# Reading a nanobody interface on a helix-hairpin-helix protein

The target, a bacterial helix-hairpin-helix domain-containing protein: MHTISGRRNHRGAVKAKRSRPPEELQNIPGVGPSLARDLTDLGYDRVSQLRGSDPEQMYQKLCALRGEHIDRCVLYVFRCAVYFAGNSVHDPELLKWWNWKDAK

The starting binder, a nanobody: EVQLVESGGGTVQPGGSLRLSCEVSGTDFYDYIGGWDRQAPGKQRELVATISISGRTYYADSVKGRFAISRDKDKNTVYLEMNNLKPEDTAVYYCDVWVKRPDDRPPIDSWGQGTQVTVSS

Predicted starting complex, target first:
């Protein structure tokens, strides 16, 4: 809940009986509540679903959903997210999303 | 696998209306983000409209106020209502869905074969 006046949240539909998808997705480095919602809007409910995803396709689809150019840092976070989900053991440097920026 | 079939295209005069339909079928999905792209001869393919799983919509500036995207979940169909059509709307229109798949598989793009819309006198 935010202190700003407005709609409280989207809980008017169906309430999940297990862990909420945004909380689990926030275990991904660089993913806070806003990006977790973005991932949910892209159809990701669990971290395991990012295995085998294409970060470029994720980024392009998110831009299409929002109807705007989104900062490329989000693409770098998606690259990191796919690495995070696809490996059981992680290199600490590869958990830093800014290390996934474009080469050259 | 997911199959997409577009329909509802055709030829209309300027100012006319058309409704495009995109039927999403198959057994390898349970939800999708709906979308429409278009490509005019000699032009790059462009995004026209999207509708999220939650029903939030986006429209390209060139079609805002004239086009409306919607979906019918019971029929697994995405619609594009096109009103006040202009010659510059002439293009092949493609249904584009981002399909949510079962068994922890990532979502994936699926594209229709396209339907022609022609706006001319």
């Amino acid at each position: 809940m935010h202190t700003i006046s407005g709609r409280r949240n989207h809980r008017g539909a169906v309430k999940a009986k297990r862990s909420r998808p945004p909380e689990e997705l926030q275990n991904i480095p660089g993913v806070g509540p806003s990006l977790a919602r973005d991932l949910t809007d892209l159809g990701y409910d669990r971290v395991s679903q990012l295995r085998g995803s294409d970060p470029e396709q994720m980024y392009q689809k998110l831009c299409a959903l929002r109807g705007e150019h989104i900062d490329r840092c989000v693409l770098y976070v998606f690259r990191c997210a796919v690495y995070f989900a696809g490996n059981s053991v992680h290199d600490p440097e590869l958990l830093k999303w800014w290390n996934w920026k474009d080469a050259k | 696998e997911v199959q997409l079939v577009e329909s509802g295209g055709g030829t209309v005069q300027p100012g006319g209306s058309l409704r495009l339909s995109c039927e999403v079928s198959g057994t390898d999905f349970y939800d999708y983000i709906g979308g429409w792209d278009r490509q005019a001869p000699g032009k790059q393919r462009e995004l026209v409209a999207t509708i999220s799983i939650s029903g939030r919509t986006y429209y390209a500036d060139s079609v805002k106020g004239r086009f409306a995207i919607s979906r019918d979940k019971d029929k697994n169909t995405v619609y594009l209502e096109m009103n006040n059509l202009k010659p510059e709307d002439t293009a092949v229109y493609y249904c584009d869905v981002w399909v949510k798949r079962p068994d922890d598989r990532p979502p994936i793009d699926s594209w229709g074969q396209g339907t022609q819309v022609t706006v001319s006198s």

The site spans the target's T40 to G67, mixing helices and loops. It offers hydrophobic L42 and L65, acidic D41 and D45, and basic R46, K61 and R66. Residues are numbered sequentially along each chain, without an antibody numbering scheme.

Every structure and change in binding here is computed, not measured. Each mutant is built on, and compared with, the best design so far: the parent.

## Where the CDR loops meet the site

Q: The binder's T50, in CDR2, rests against the target's A64 and hydrogen-bonds to its backbone. D104, in CDR3, hydrogen-bonds to the target's S48 and touches Q49. Does T50L/D104Y improve or worsen binding?

A: It is predicted to worsen it greatly, and no reliable pose emerges. Leucine lacks threonine's hydroxyl and tyrosine is much bulkier than aspartate, but this mutant cannot separate their effects.

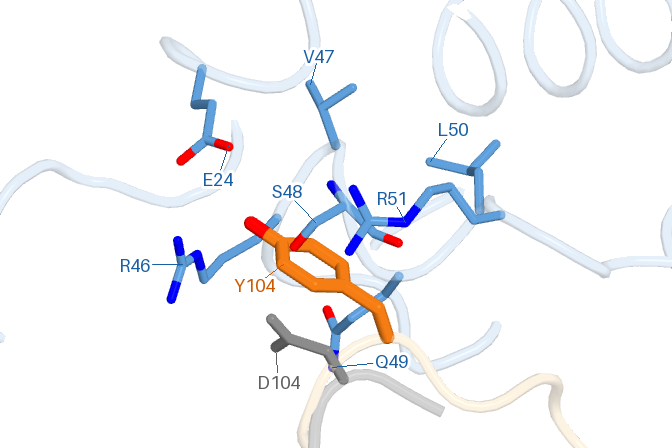
D104Y laid onto the parent's pose near R46, S48 and Q49, with the old side chain gray, the new one orange and target residues blue. Dashes in these pictures mark polar contacts in a single prediction; the text counts only contacts that most of the models share.

Q: The binder's S52, in CDR2, only grazes the target's L65. Would you expect S52A to help engagement?

A: No, it should hinder it badly, leaving the binder's placement uncertain. So faint a contact doesn't explain this, though the hydroxyl may help shape the loop.

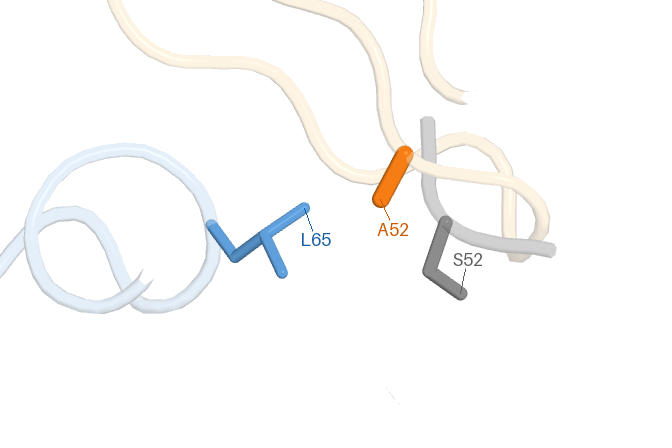
S52A beside the target's L65.

Q: The binder's I33, in CDR1, lies against the target's L42 and L65, while E109's position in the mutant is held by D109, a CDR3 salt-bridge partner of the target's K61. Judge I33T/D109E: does binding drop?

A: No, predicted binding climbs. T33 keeps only the L65 contact, E109 keeps the salt bridge, and the binder's S52 and S54 gain hydrogen bonds to the target's D41. A smaller residue at 33 or a longer acid at 109 may let CDR2 settle closer, but neither can be credited alone. Both carry forward into the new parent.

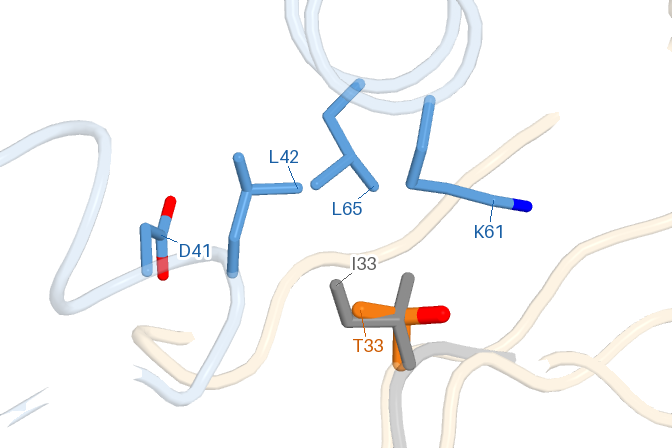
I33T among the target's D41, L42, K61 and L65.

Q: The binder's S52 now hydrogen-bonds to the target's D41 and leans on L65, while R105, in CDR3, brushes Q49. Is S52G/R105T better or worse for binding?

A: Much worse, by prediction. G52 hardly reaches D41 or L65, T105 has no consistent contact, and the binder's T50 and D104 lose their packing on A64 and Q49. The missing serine hydroxyl is a plausible cause, in line with S52A, though R105T may contribute.

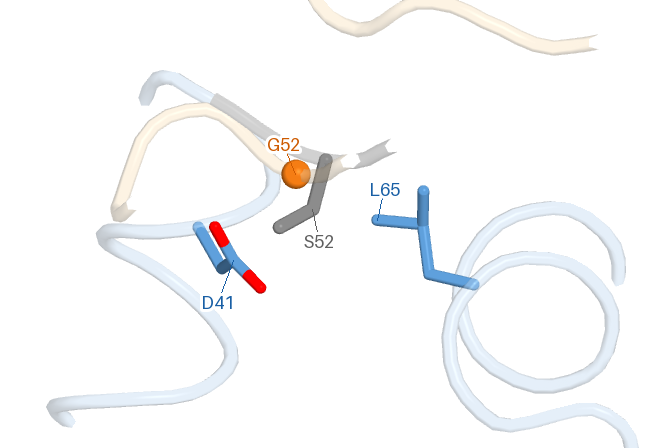
S52G near the target's D41 and L65.

## CDR2 and the target's A64 to G67

Q: The binder's I51, in CDR2, makes only glancing contact with the target's L65. Should I51E help engagement?

A: No, it should hurt severely. E51 finds no lasting partner, the binder's T50 lets go of A64, and its R56 moves against the target's like-charged R37. Isoleucine probably supports CDR2 from within, a job that suits a charged side chain poorly.

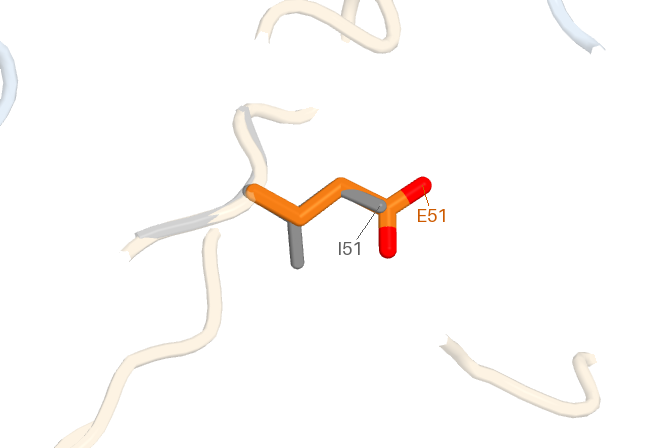
I51E with the parent laid onto the new pose and no target residue close enough to draw.

Q: The binder's Y58, in CDR2, lies against the target's R66 and G67. Does binding drop with Y58R?

A: Yes, the predicted drop is large. R58 still touches R66 and hydrogen-bonds to its backbone, but the pose shifts, separating the binder's S52 from L65 and P106 from S53. A flexible, positive side chain is probably a poor substitute for a flat ring here.

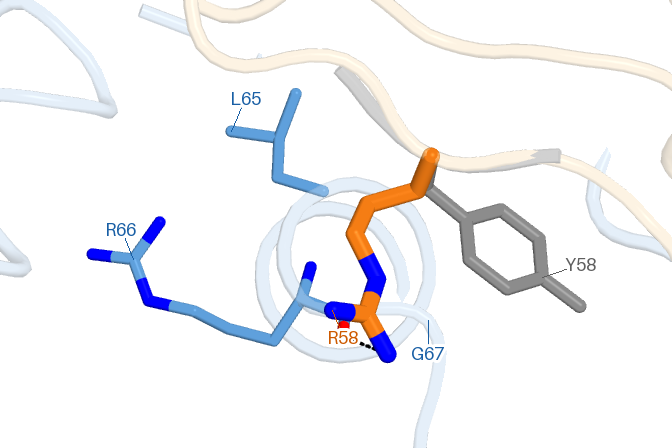
Y58R near the target's L65, R66 and G67, with the parent laid onto the new pose.

Q: The binder's R56, in CDR2, presses against the target's R66, putting like charges together. Can you tell whether R56M improves or worsens binding?

A: Neither; the prediction looks neutral, and the parent stays. M56 keeps the R66 contact without the charge. Perhaps solvent already softens the repulsion, and a long side chain is enough.

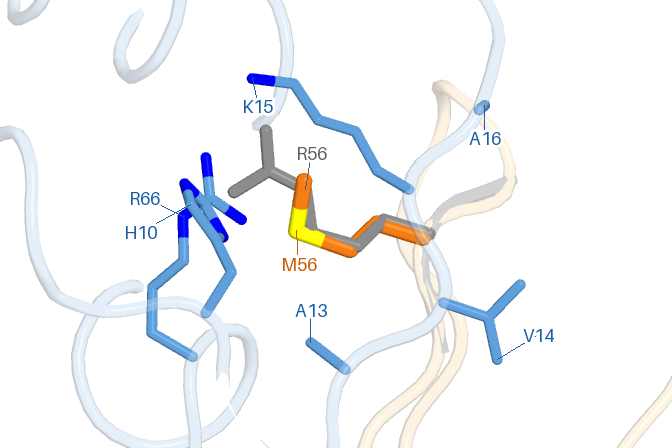
R56M near the target's R66, H10 and A13 to A16, with the parent laid onto the new pose.

Q: The binder's R56 still abuts the target's R66, and D104 now forms a salt bridge with R46 alongside its S48 and Q49 contacts. Would you expect R56H/D104N to help?

A: No, it should hinder engagement greatly, and no dependable pose appears. Histidine shortens the reach at 56 and asparagine removes the charge at 104. Either or both could be responsible.

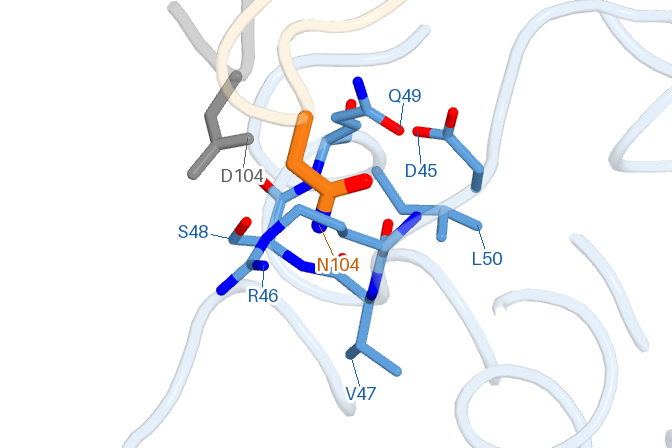
D104N laid onto the parent's pose near the target's R46, S48 and Q49.

Q: The binder's T50 hydrogen-bonds to the backbone of the target's A64 and nestles against A64 and L65. Judge T50L alone: does binding drop?

A: Yes, it falls steeply in the prediction, with no convincing pose. Leucine likely crowds the helix while removing the hydrogen-bonding hydroxyl. This mutation could by itself account for the T50L/D104Y result.

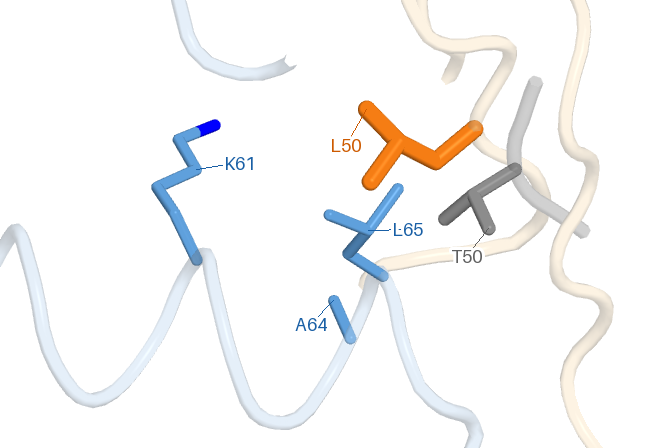
T50L beside the target's K61, A64 and L65.

## CDR3 and the flanks of the site

Q: In CDR3, the binder's W98 hydrogen-bonds to the backbone of the target's L42 and fits against L42, Q57 and K61. K100 touches G43 and pairs with D45. Does W98E/K100R improve or worsen binding?

A: It is expected to worsen it sharply, and the complex has no trustworthy pose. Arginine preserves a positive charge, so losing the large indole ring is the likelier cause, though the two are not separated.

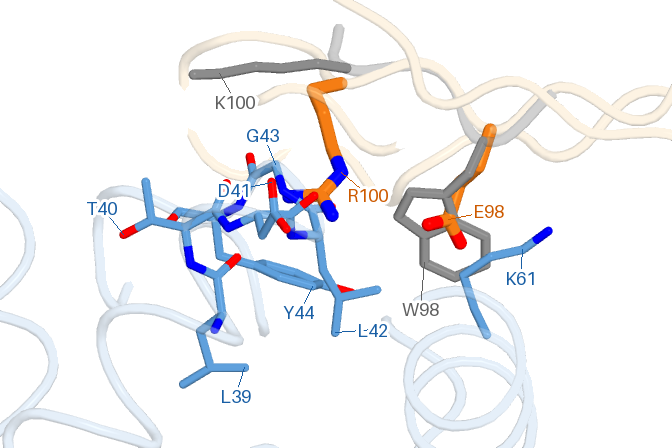
W98E/K100R laid onto the parent's pose near the target's L42, G43 and K61.

Q: Back in CDR2, the binder's Y58 covers the target's R66 and G67. Should Y58I help engagement?

A: No, it should hinder it considerably. I58 touches the same residues, but the binder's S52 and S54 backbone lose hydrogen bonds to D41, and S52 leaves L65. As with arginine, the ring's shape may matter for seating the rest of CDR2.

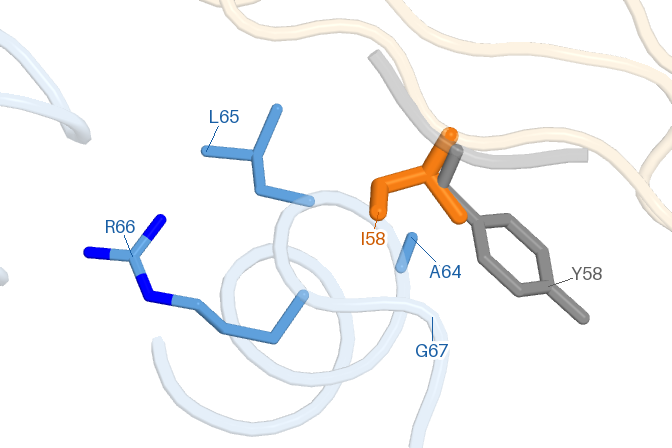
Y58I beside the target's A64 to G67.

Q: The binder's W98 contacts the target's L42, Q57 and K61, and D104 engages R46, S48 and Q49. Does binding drop with W98S/D104H?

A: Yes, predicted binding drops a long way. S98 scarcely reaches K61, while H104 keeps the S48 hydrogen bond and touches R46 without a salt bridge. The backbone of the binder's R105 gains a hydrogen bond to Q49, but T50 and P106 lose packing. The space vacated by tryptophan is the leading suspect, though histidine may share the blame.

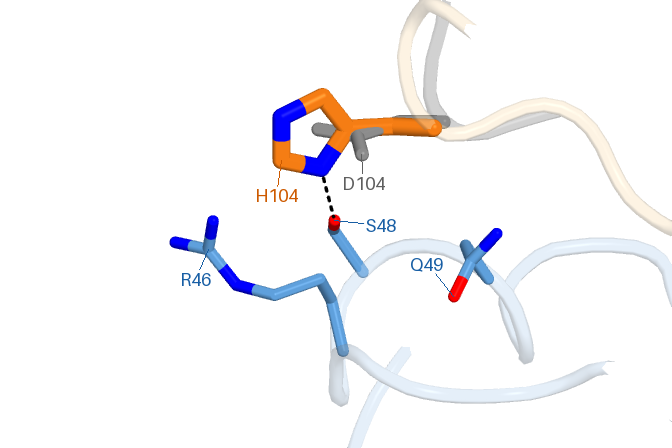
D104H near the target's R46, S48 and Q49.

Q: The binder's D104 pairs with the target's R46, hydrogen-bonds to S48 and rests on Q49. Is D104P better or worse for binding?

A: Better, by prediction, and it becomes the parent. P104 only skims S48 and Q49, but the binder's D103 takes over against R46 and S48, and the R101 backbone hydrogen-bonds to Q49. Packing of T50 on A64 and P106 on S53 is lost. Proline restricts the backbone, so it may favor a loop shape that presents its neighbors well. The salt bridge at 104 appears dispensable.

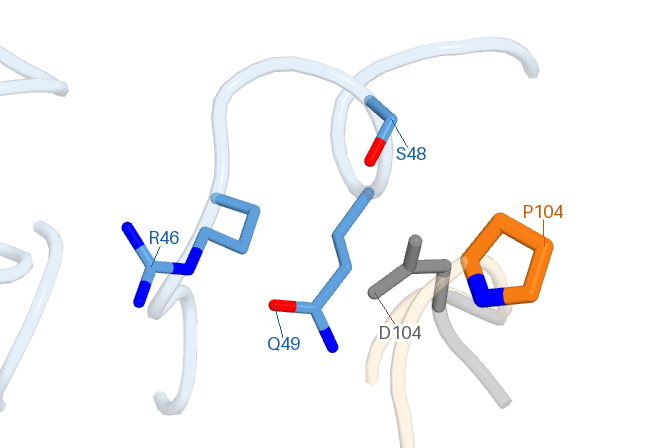
D104P near the target's R46, S48 and Q49.

## Aromatic side chains and their neighbors

Q: In this parent, the binder's Y58 again sits on the target's R66 and G67. Would you expect Y58A to help?

A: No, it should weaken engagement drastically, and the pose becomes unreliable. A methyl group presumably cannot supply the broad surface that arginine and isoleucine also failed to replace.

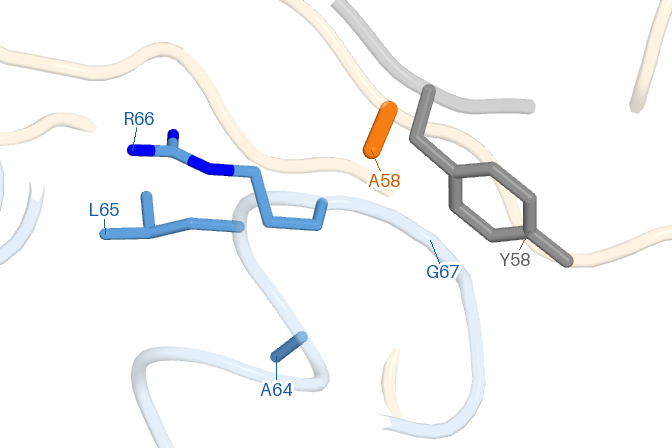
Y58A beside the target's A64 to G67.

Q: In CDR3, the binder's D96 forms a salt bridge with the target's K61, while K100 pairs with D45 and touches G43. Judge D96N/K100L: does binding drop?

A: Yes, the computed loss is large, with no credible pose. Both mutations remove a charge that complements the target. That probably explains the loss, although their shares are unknown.

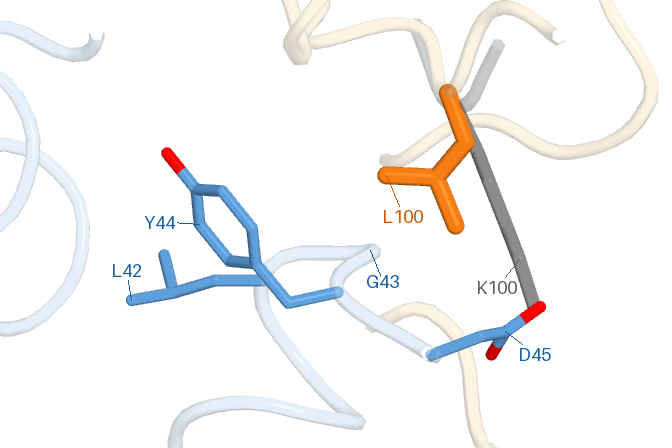
K100L laid onto the parent's pose near the target's L42 to D45.

Q: The binder's I51 still just brushes the target's L65. Does I51F improve or worsen binding?

A: It is predicted to worsen it, though less severely than I51E hurt its parent. F51 also grazes L65, but the binder's T50 leaves L65, and S52 and the I53 backbone lose hydrogen bonds to D41. A bulkier side chain may distort CDR2, suggesting that shape matters here along with hydrophobicity.

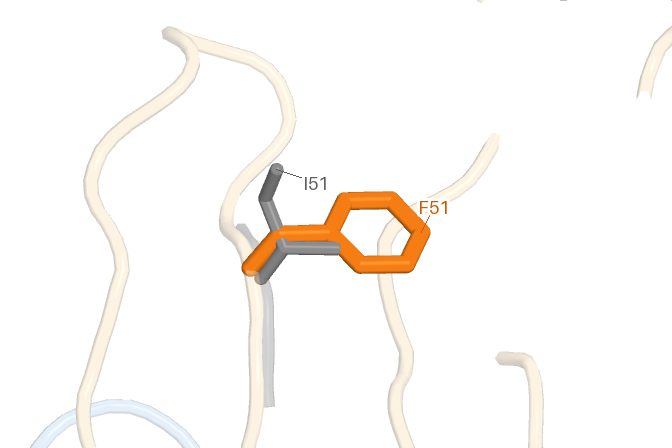
I51F, with no target residue close enough to draw.

Q: The binder's W98 hydrogen-bonds to the backbone of the target's L42 and lies against Q57 and K61. Should W98F help engagement?

A: No, it should hinder it greatly. F98 contacts L42, K61 and L65 in a different pose. Phenylalanine is smaller and lacks the indole NH, so an aromatic ring alone seems insufficient.

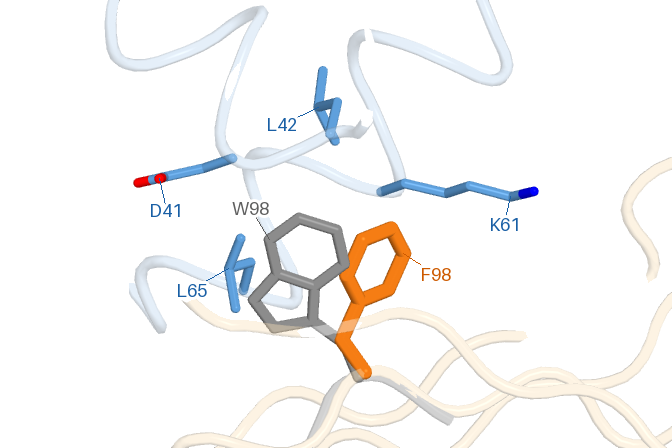
W98F near the target's D41, L42, K61 and L65, with the parent laid onto the new pose.

## What this target wants

The best design overall is I33T/D104P/D109E, which has a confidently modelled interface and is predicted to bind far better than the start.

Its sequence: EVQLVESGGGTVQPGGSLRLSCEVSGTDFYDYTGGWDRQAPGKQRELVATISISGRTYYADSVKGRFAISRDKDKNTVYLEMNNLKPEDTAVYYCDVWVKRPDPRPPIESWGQGTQVTVSS

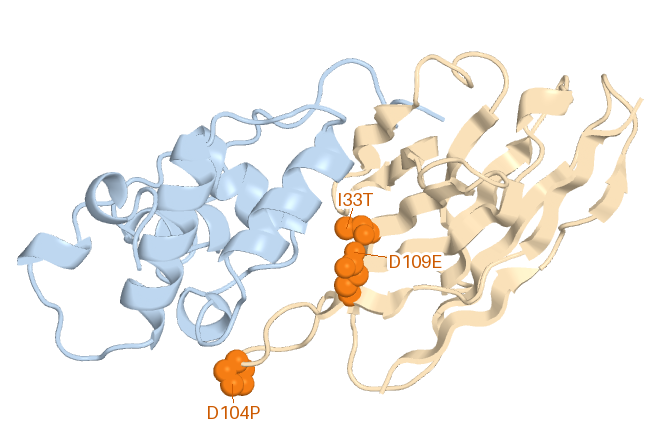
The final complex, with the target pale blue, the binder pale orange and side chains that differ from the start as orange spheres.

The predictions favor tryptophan at binder position 98, hydrogen-bonding to the target's L42 backbone, and tyrosine at 58, covering R66 and G67. In CDR2 they favor small hydroxyl side chains: T50 for the A64 backbone and S52, joined by S54, for D41. I51 seems to support that arrangement.

The favored design also matches charges, with the binder's D96 and E109 facing the target's K61, and K100 facing D45. T33 rests on L65, although its benefit appears only together with E109. Proline is preferred at 104, where loop shape may outweigh direct contact, and position 56 accepts arginine or methionine.

The predictions argue against replacing W98 or Y58, stripping the hydroxyl from 50 or 52, putting charge or extra bulk at 51, and neutralizing 96 and 100 together. Even a binder residue that hardly touches this target may be holding its neighbors in place.